# Designing a nanobody against a DUF982 protein

The target is a DUF982 domain-containing protein from Phyllobacteriaceae. Its binding site spans helices and a connecting loop, where arginines and lysines lie alongside hydrophobic side chains.

Target sequence: MNRGYFSPPVTVALLIDRVGVYRNVLSAEEAARLLVGYWPKKGRAKRFAAMRACLEVGEGRADAKVARAAFIAAVHEAEIYVKD

Starting nanobody sequence: QVQLVESGGGLVQAGGSLRLSCAASGFTISGYLMWWYRQAPGKEREWVAAIDEDGDYTWYADSVKGRFTISRDNAKNTVYLQMNSLKPEDTAVYYCNVLRFSRGGKLSAYWGQGTQVTVSA

The predicted pose of the binder on its target:
Amino acid sequence: MNRGYFSPPVTVALLIDRVGVYRNVLSAEEAARLLVGYWPKKGRAKRFAAMRACLEVGEGRADAKVARAAFIAAVHEAEIYVKD
Amino acid sequence: QVQLVESGGGLVQAGGSLRLSCAASGFTISGYLMWWYRQAPGKEREWVAAIDEDGDYTWYADSVKGRFTISRDNAKNTVYLQMNSLKPEDTAVYYCNVLRFSRGGKLSAYWGQGTQVTVSA
């Protein structure tokens, strides 16, 4: 399984049990987990494009740079803080 | 044990309609994105539609936009694909799919057996 490492990683602020926690998203695989399992209700229009891009990286059919860009766009749409 | 069972496929003339169902067992769909894919003979499987956990957002491949509608009924643990204005190029086996976390925290895909849709000219 291709993990699709991000260069550089994407650091996002997540709310876990009402506590803000930073996560360094190192790969498309990790991004897909967040998109599937931990995505807020707000800002879901770009969520799908990001999920598809990340999953395709794992299948060897997409470039991790493309998935990284799609993930950042979905993060911004969802108003998740990102440290660039 | 997670199972997805598609039904509702068949033979239909161009311009016609079909409604596919995907009945889930072994888990409740209420917390999951649900997906439809299709695969025509000799072609790679392609994504068709997706719906978010509560049905507020739906997404469609460009080739089916305006003709197909994905929906869900969480009380019946079932996802639907309403297919209108069918064309011969819609001929394929249609699969539903769910992504779930396994015990190791890995994201795993679960597929049904598929249902055949054949659209005659």

Residues are numbered sequentially along each chain, without an antibody numbering scheme. All structures and changes in binding described here are computed rather than measured.

## 1. Leu33Val

What happens when Leu33Val shortens a side chain in the starting binder's CDR1 loop?

The change is predicted to boost binding, making this the best design so far. Leucine rests against the target's Arg47 and Met51, while valine meets Phe48 and Met51. The more compact side chain may fit this hydrophobic patch better.

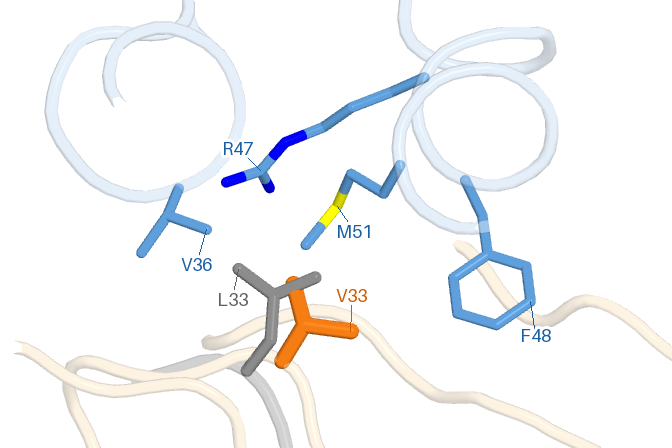
Leu33Val is shown with the old side chain in gray, the new one in orange, and target residues Val36, Arg47, Phe48 and Met51 in blue. Each close-up shows one of several predicted models, with close polar atoms joined by dashes; the text counts only contacts that most of the models share.

## 2. Glu53Trp

How does the binder respond to Glu53Trp in CDR2?

This change is predicted to diminish binding greatly and is dropped. Glutamate forms salt bridges with the target's Arg44 and Arg47, whereas tryptophan lies against Lys41 and Arg44. The binder's Asp52 and Asp54 gain bridges to target Arg47 and Arg44, respectively, but apparently cannot make up for the missing charge.

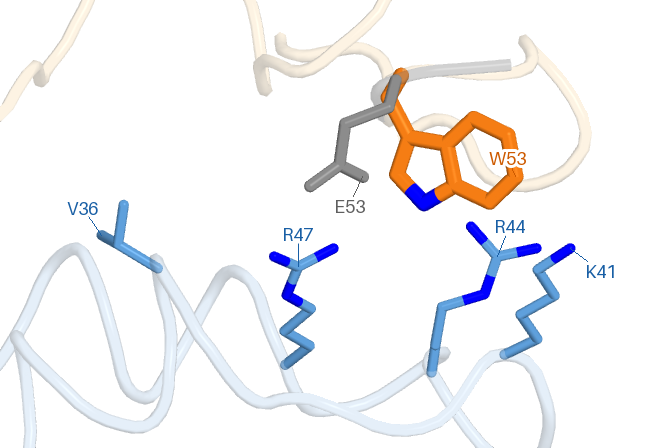
Glu53Trp appears with target residues Lys41, Arg44 and Arg47.

## 3. Thr28Ser + Leu99Val + Phe101Leu

What follows from Thr28Ser + Leu99Val + Phe101Leu, one change in CDR1 and two in CDR3?

Together they are predicted to boost binding, and all three are carried forward. Binder position 28 has no stable target contact before or after. Position 99 moves from the target's Val36 to Leu55, while position 101 stays against target Arg33 and adds Tyr38. Better CDR3 packing is plausible, though no single change can take the credit.

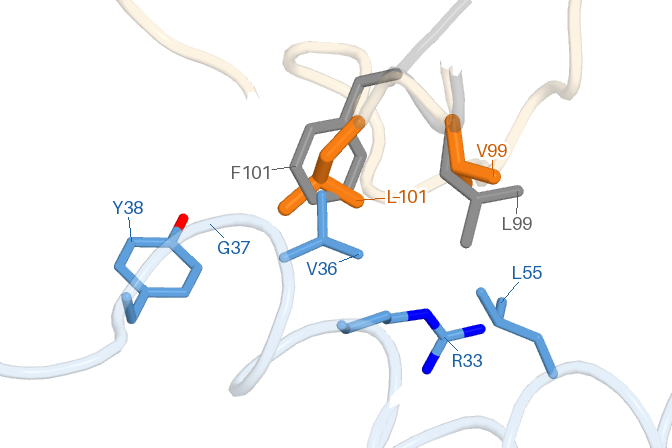
Phe101Leu and Leu99Val are drawn with target residues Arg33, Val36, Tyr38 and Leu55.

## 4. Asp52Gly

What is the effect of Asp52Gly, which removes a CDR2 side chain?

Binding is predicted to diminish, so the binder keeps Asp52. The aspartate forms a salt bridge with the target's Arg44, while glycine only grazes Phe48. Losing the charge pair is the likely cost, and glycine may also loosen the loop.

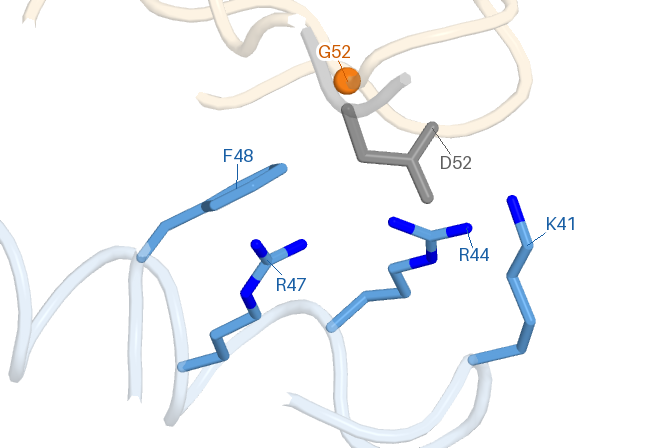
Asp52Gly is shown with target residues Arg44, Arg47 and Phe48.

## 5. Val33Ser + Asp54Lys + Tyr57Asn

How does Val33Ser + Asp54Lys + Tyr57Asn, spanning CDR1 and CDR2, fare?

The combination is predicted to diminish binding sharply and is set aside. Where binder Val33 sits against the target's Met51, serine merely brushes Arg47 and Met51. Position 54 loses its salt bridge to target Lys41, and position 57 its packing against target Arg44 and Ala45. The bridge from binder Asp52 to target Arg44 also disappears. Any of these losses could contribute.

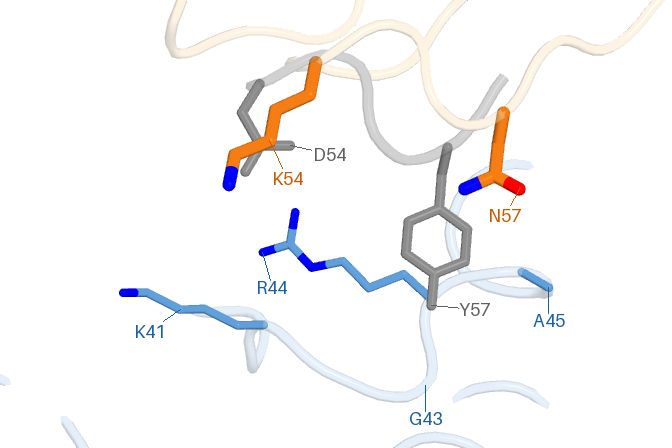
Tyr57Asn and Asp54Lys appear with target residues Lys41, Arg44 and Ala45.

## 6. Trp35Arg + Tyr57Trp + Leu107Gly

What happens when Trp35Arg + Tyr57Trp + Leu107Gly alters all three CDRs?

Predicted binding diminishes greatly, and the best design so far stands. Beforehand, binder Trp35 touches the target's Phe48, Met51, Arg52 and Leu55, binder Tyr57 touches Arg44 and Ala45, and binder Leu107 touches Ala32, Arg33 and Val36. The altered nanobody cannot be placed reliably on the target, so there are no new contacts to explain the result.

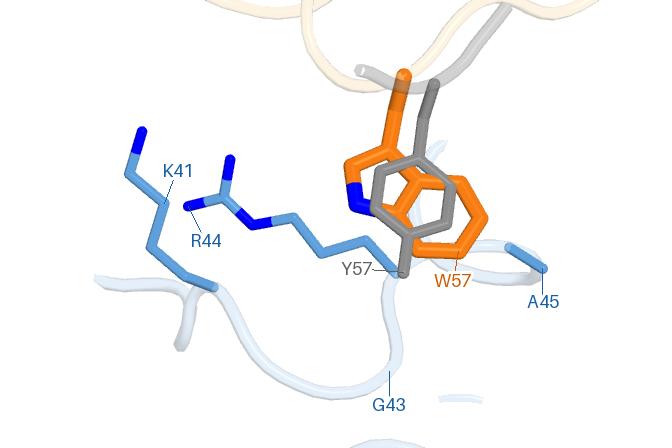
Tyr57Trp is drawn with target residues Lys41, Gly43, Arg44 and Ala45.

## 7. Tyr57Trp

What does the CDR2 change Tyr57Trp do alone?

It is predicted to leave binding about the same, and tyrosine stays. Tryptophan preserves the packing against the target's Arg44 and Ala45 and adds Gly43. The binder's Trp59 also gains packing against target Arg44 and a hydrogen bond to its backbone, without evident benefit. Either aromatic ring seems acceptable at position 57, suggesting that the loss in design 6 involves the other changes.

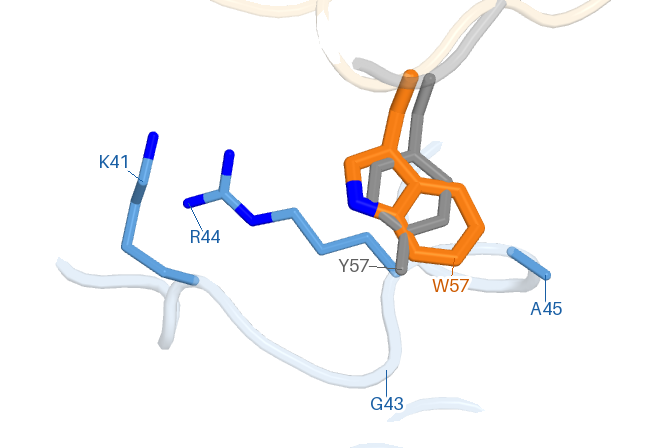
Tyr57Trp appears with target residues Gly43, Arg44 and Ala45.

## 8. Val33Met

How does a longer CDR1 side chain, from Val33Met, affect the design?

Methionine is predicted to diminish binding, so valine remains. In the best design so far, valine contacts the target's Met51, and methionine reaches Arg47 as well. This resembles the starting leucine, and both rank below valine, which suggests that compact shape matters more here than reach.

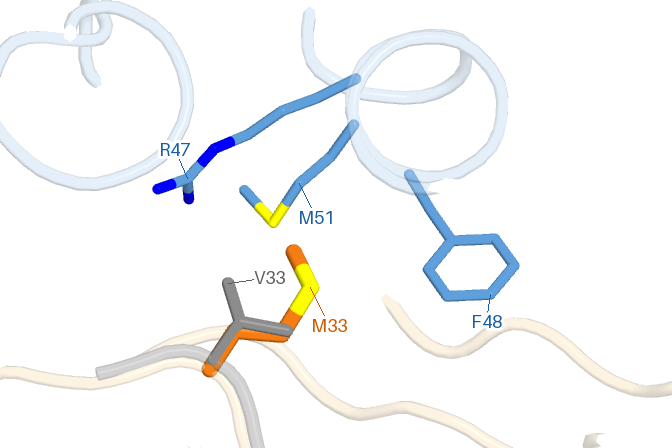
Val33Met is shown with target residues Arg47, Phe48 and Met51.

## 9. Glu53Lys

What comes of reversing a CDR2 charge with Glu53Lys?

The reversal is predicted to diminish binding steeply and is not kept. Glutamate's salt bridges to the target's Arg44 and Arg47 give way to a positive charge close to Arg47, where repulsion is likely. Since neutral tryptophan also fares badly, the negative charge itself appears important.

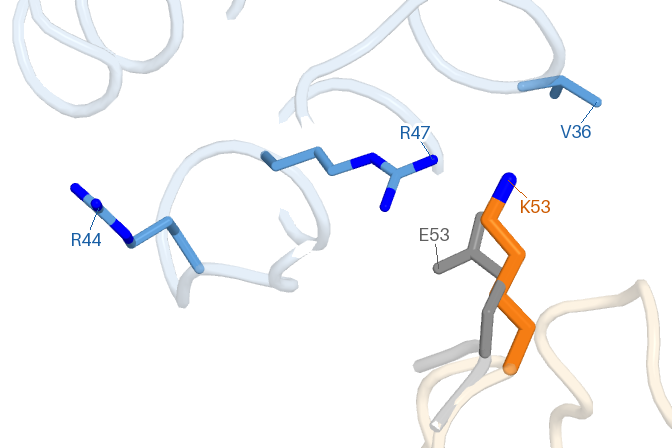
Glu53Lys is drawn with target residues Val36, Arg44 and Arg47.

## 10. Glu53Asp + Leu101Arg + Gly105Asn

Where does Glu53Asp + Leu101Arg + Gly105Asn, in CDR2 and CDR3, leave the binder?

Binding is predicted to diminish greatly, and none of these changes is retained. Binder Asp53 still bridges to the target's Arg44 and Arg47. Position 101 trades packing against target Arg33 and Tyr38 for glancing contact with Arg33 and Val36, and position 105 trades a backbone hydrogen bond to target Arg33 for packing against it. Placing one arginine near another may be unfavorable, but this design does not isolate the cause.

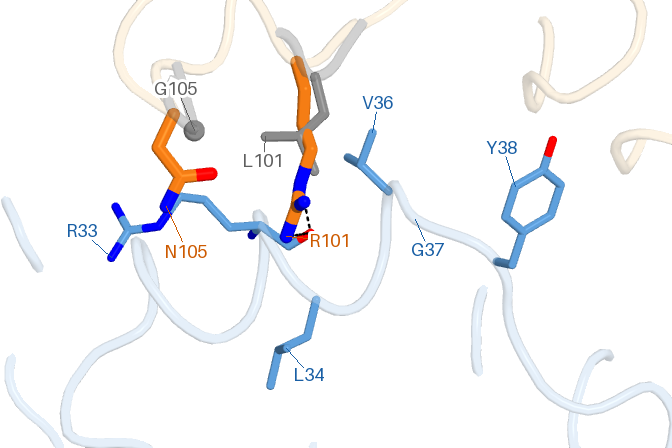
Leu101Arg and Gly105Asn appear with target residues Arg33, Val36 and Tyr38.

## 11. Trp35Met

What happens when Trp35Met replaces a CDR1 ring with a flexible chain?

This is predicted to boost binding and becomes the best design so far. Tryptophan touches the target's Phe48, Met51, Arg52 and Leu55, while methionine touches only Phe48. The contacts alone do not explain the gain, though methionine may settle in with less strain.

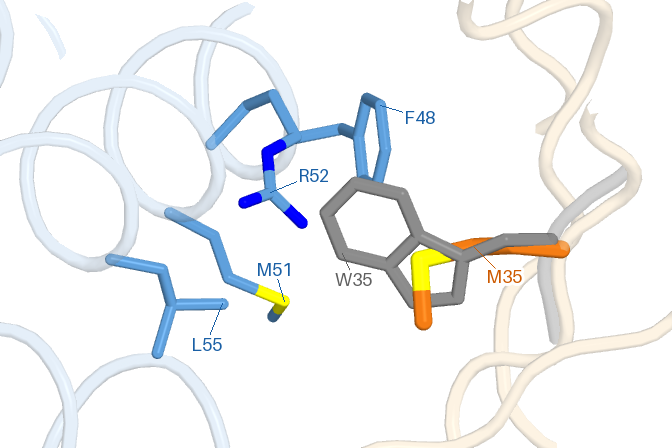
Trp35Met is shown with target residues Phe48, Met51, Arg52 and Leu55.

## 12. Asp52Gln

How does Asp52Gln, which puts a neutral amide in CDR2, compare?

It is predicted to diminish binding and is discarded. Glutamine lies against the target's Arg44 and hydrogen-bonds to it, but the salt bridge is gone. Binder Asp54 also loses its bridge to target Lys41, and binder Tyr57 its hydrogen bond to the backbone of target Arg44. Together with the glycine result, this points to a preference for negative charge at position 52.

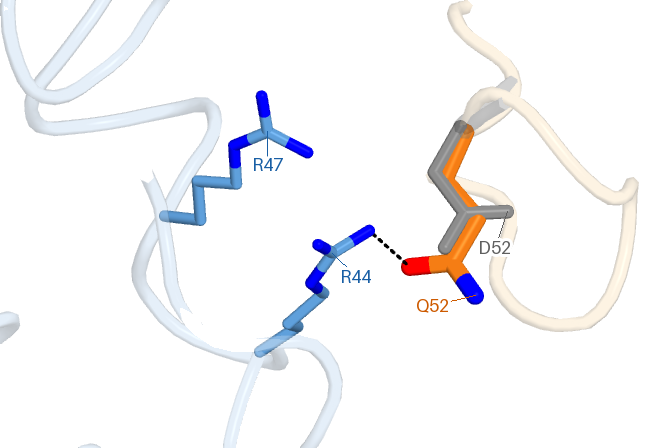
Asp52Gln appears with target residues Arg44 and Arg47.

## 13. Gly31Tyr

What is the result of adding a ring to CDR1 through Gly31Tyr?

Predicted binding is essentially unchanged, and glycine stays. Neither residue makes lasting contact with the target, so the added bulk probably has nothing to engage.

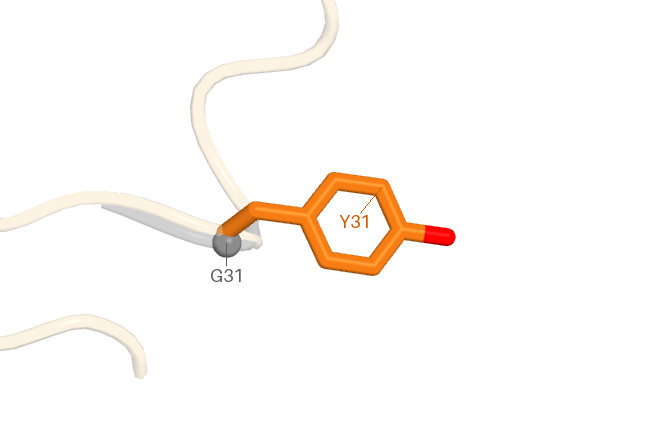
Gly31Tyr is shown with no target residue near enough to draw.

## 14. Leu101Asp

What does Leu101Asp do by bringing an acid into CDR3?

The change is predicted to diminish binding, so leucine is retained. Packing against the target's Arg33 and Tyr38 is replaced by a salt bridge to Arg33, and another bridge appears between binder Glu44 and target Arg61. Leucine's nonpolar contact seems to be worth more than these pairs, perhaps because charged groups are costly to pull out of water.

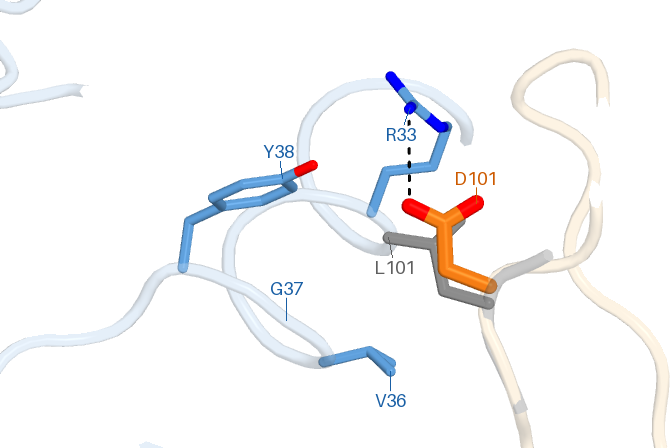
Leu101Asp is drawn with target residues Arg33, Val36 and Tyr38.

## 15. Arg100Ala + Gly105Asp + Ala109Arg

How does Arg100Ala + Gly105Asp + Ala109Arg, entirely within CDR3, turn out?

Binding is predicted to hold roughly steady, and the changes are not adopted. Binder position 100 has no persistent target contact either way. Position 105 goes from skimming the target's Arg33 to making a backbone hydrogen bond with it and a hydrogen bond with Tyr38. Position 109, previously unengaged, forms a salt bridge with target Glu59, and binder Leu101 gains contact with target Val36. These additions leave the flat result unexplained.

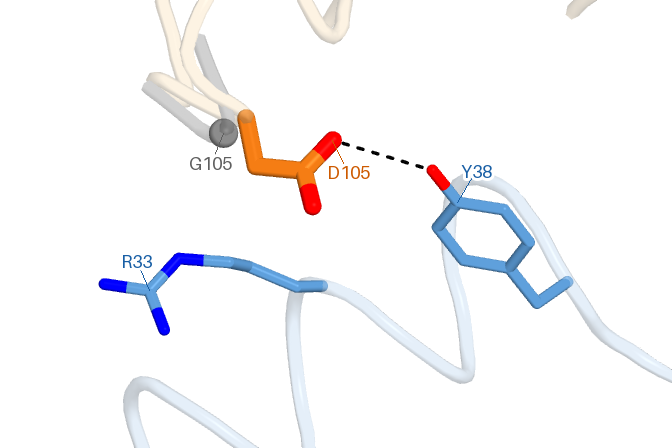
Gly105Asp appears with target residues Arg33 and Tyr38.

## 16. Leu101Met

What follows when Leu101Met puts an unbranched side chain in CDR3?

The swap is predicted to make little difference to binding, and leucine remains. Both residues rest against the target's Arg33 and Tyr38, consistent with a position that accepts nonpolar side chains of similar size.

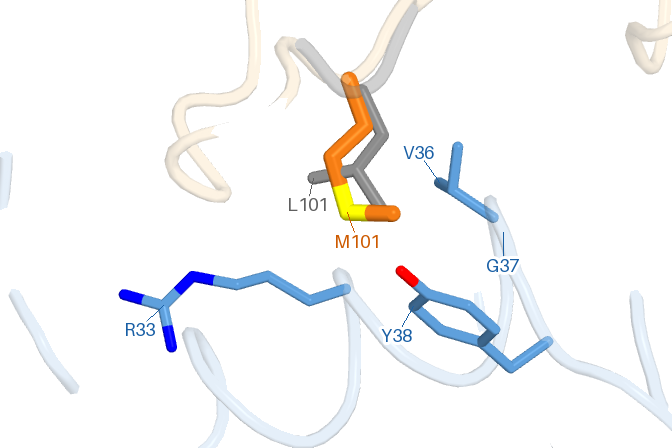
Leu101Met is shown with target residues Arg33, Val36 and Tyr38.

## The best design overall

Design 11 is the overall best, carrying Thr28Ser + Leu33Val + Trp35Met + Leu99Val + Phe101Leu. Together these changes are predicted to boost binding greatly over the starting nanobody, and the interface is modelled with confidence.

Final sequence: QVQLVESGGGLVQAGGSLRLSCAASGFSISGYVMMWYRQAPGKEREWVAAIDEDGDYTWYADSVKGRFTISRDNAKNTVYLQMNSLKPEDTAVYYCNVVRLSRGGKLSAYWGQGTQVTVSA

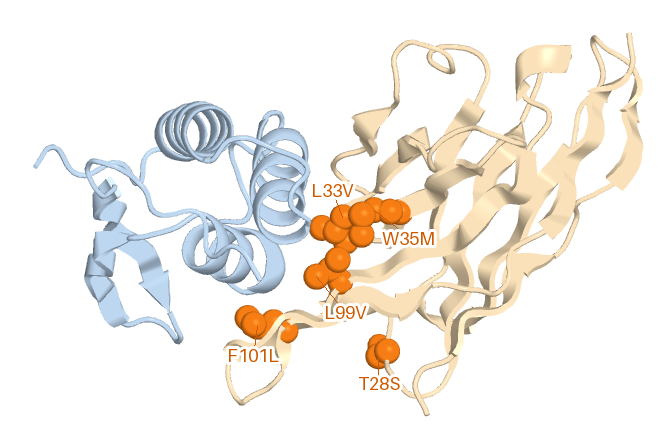
The whole final complex shows the target in pale blue and the binder in pale orange, with side chains that differ from the start as orange spheres.

## What this target wants from a binder

The predictions favor an acidic CDR2 facing the target's basic residues. Binder Asp52 pairs with target Arg44, binder Glu53 with Arg44 and Arg47, and binder Asp54 with Lys41. The evidence is strongest at position 53, while position 54 is never changed alone. Nearby, position 57 accepts tyrosine or tryptophan against the target's loop.

Around the target's Phe48, they favor compact valine at binder position 33 and flexible methionine at 35. The binder's Trp47, Ala50 and Trp59 complete that patch, though no alternatives are tested. In CDR3, the favored design has nonpolar side chains: Val99 against target Leu55, leucine (or, equally, methionine) at 101 against target Arg33 and Tyr38, and Leu107 against target Ala32, Arg33 and Val36.

The predictions argue against removing the negative charge at binder position 52 or 53, lengthening the side chain at 33, or placing aspartate at 101. Extra contacts alone are an unreliable guide to better predicted binding, and matching charge and shape to each part of the site appears to matter more.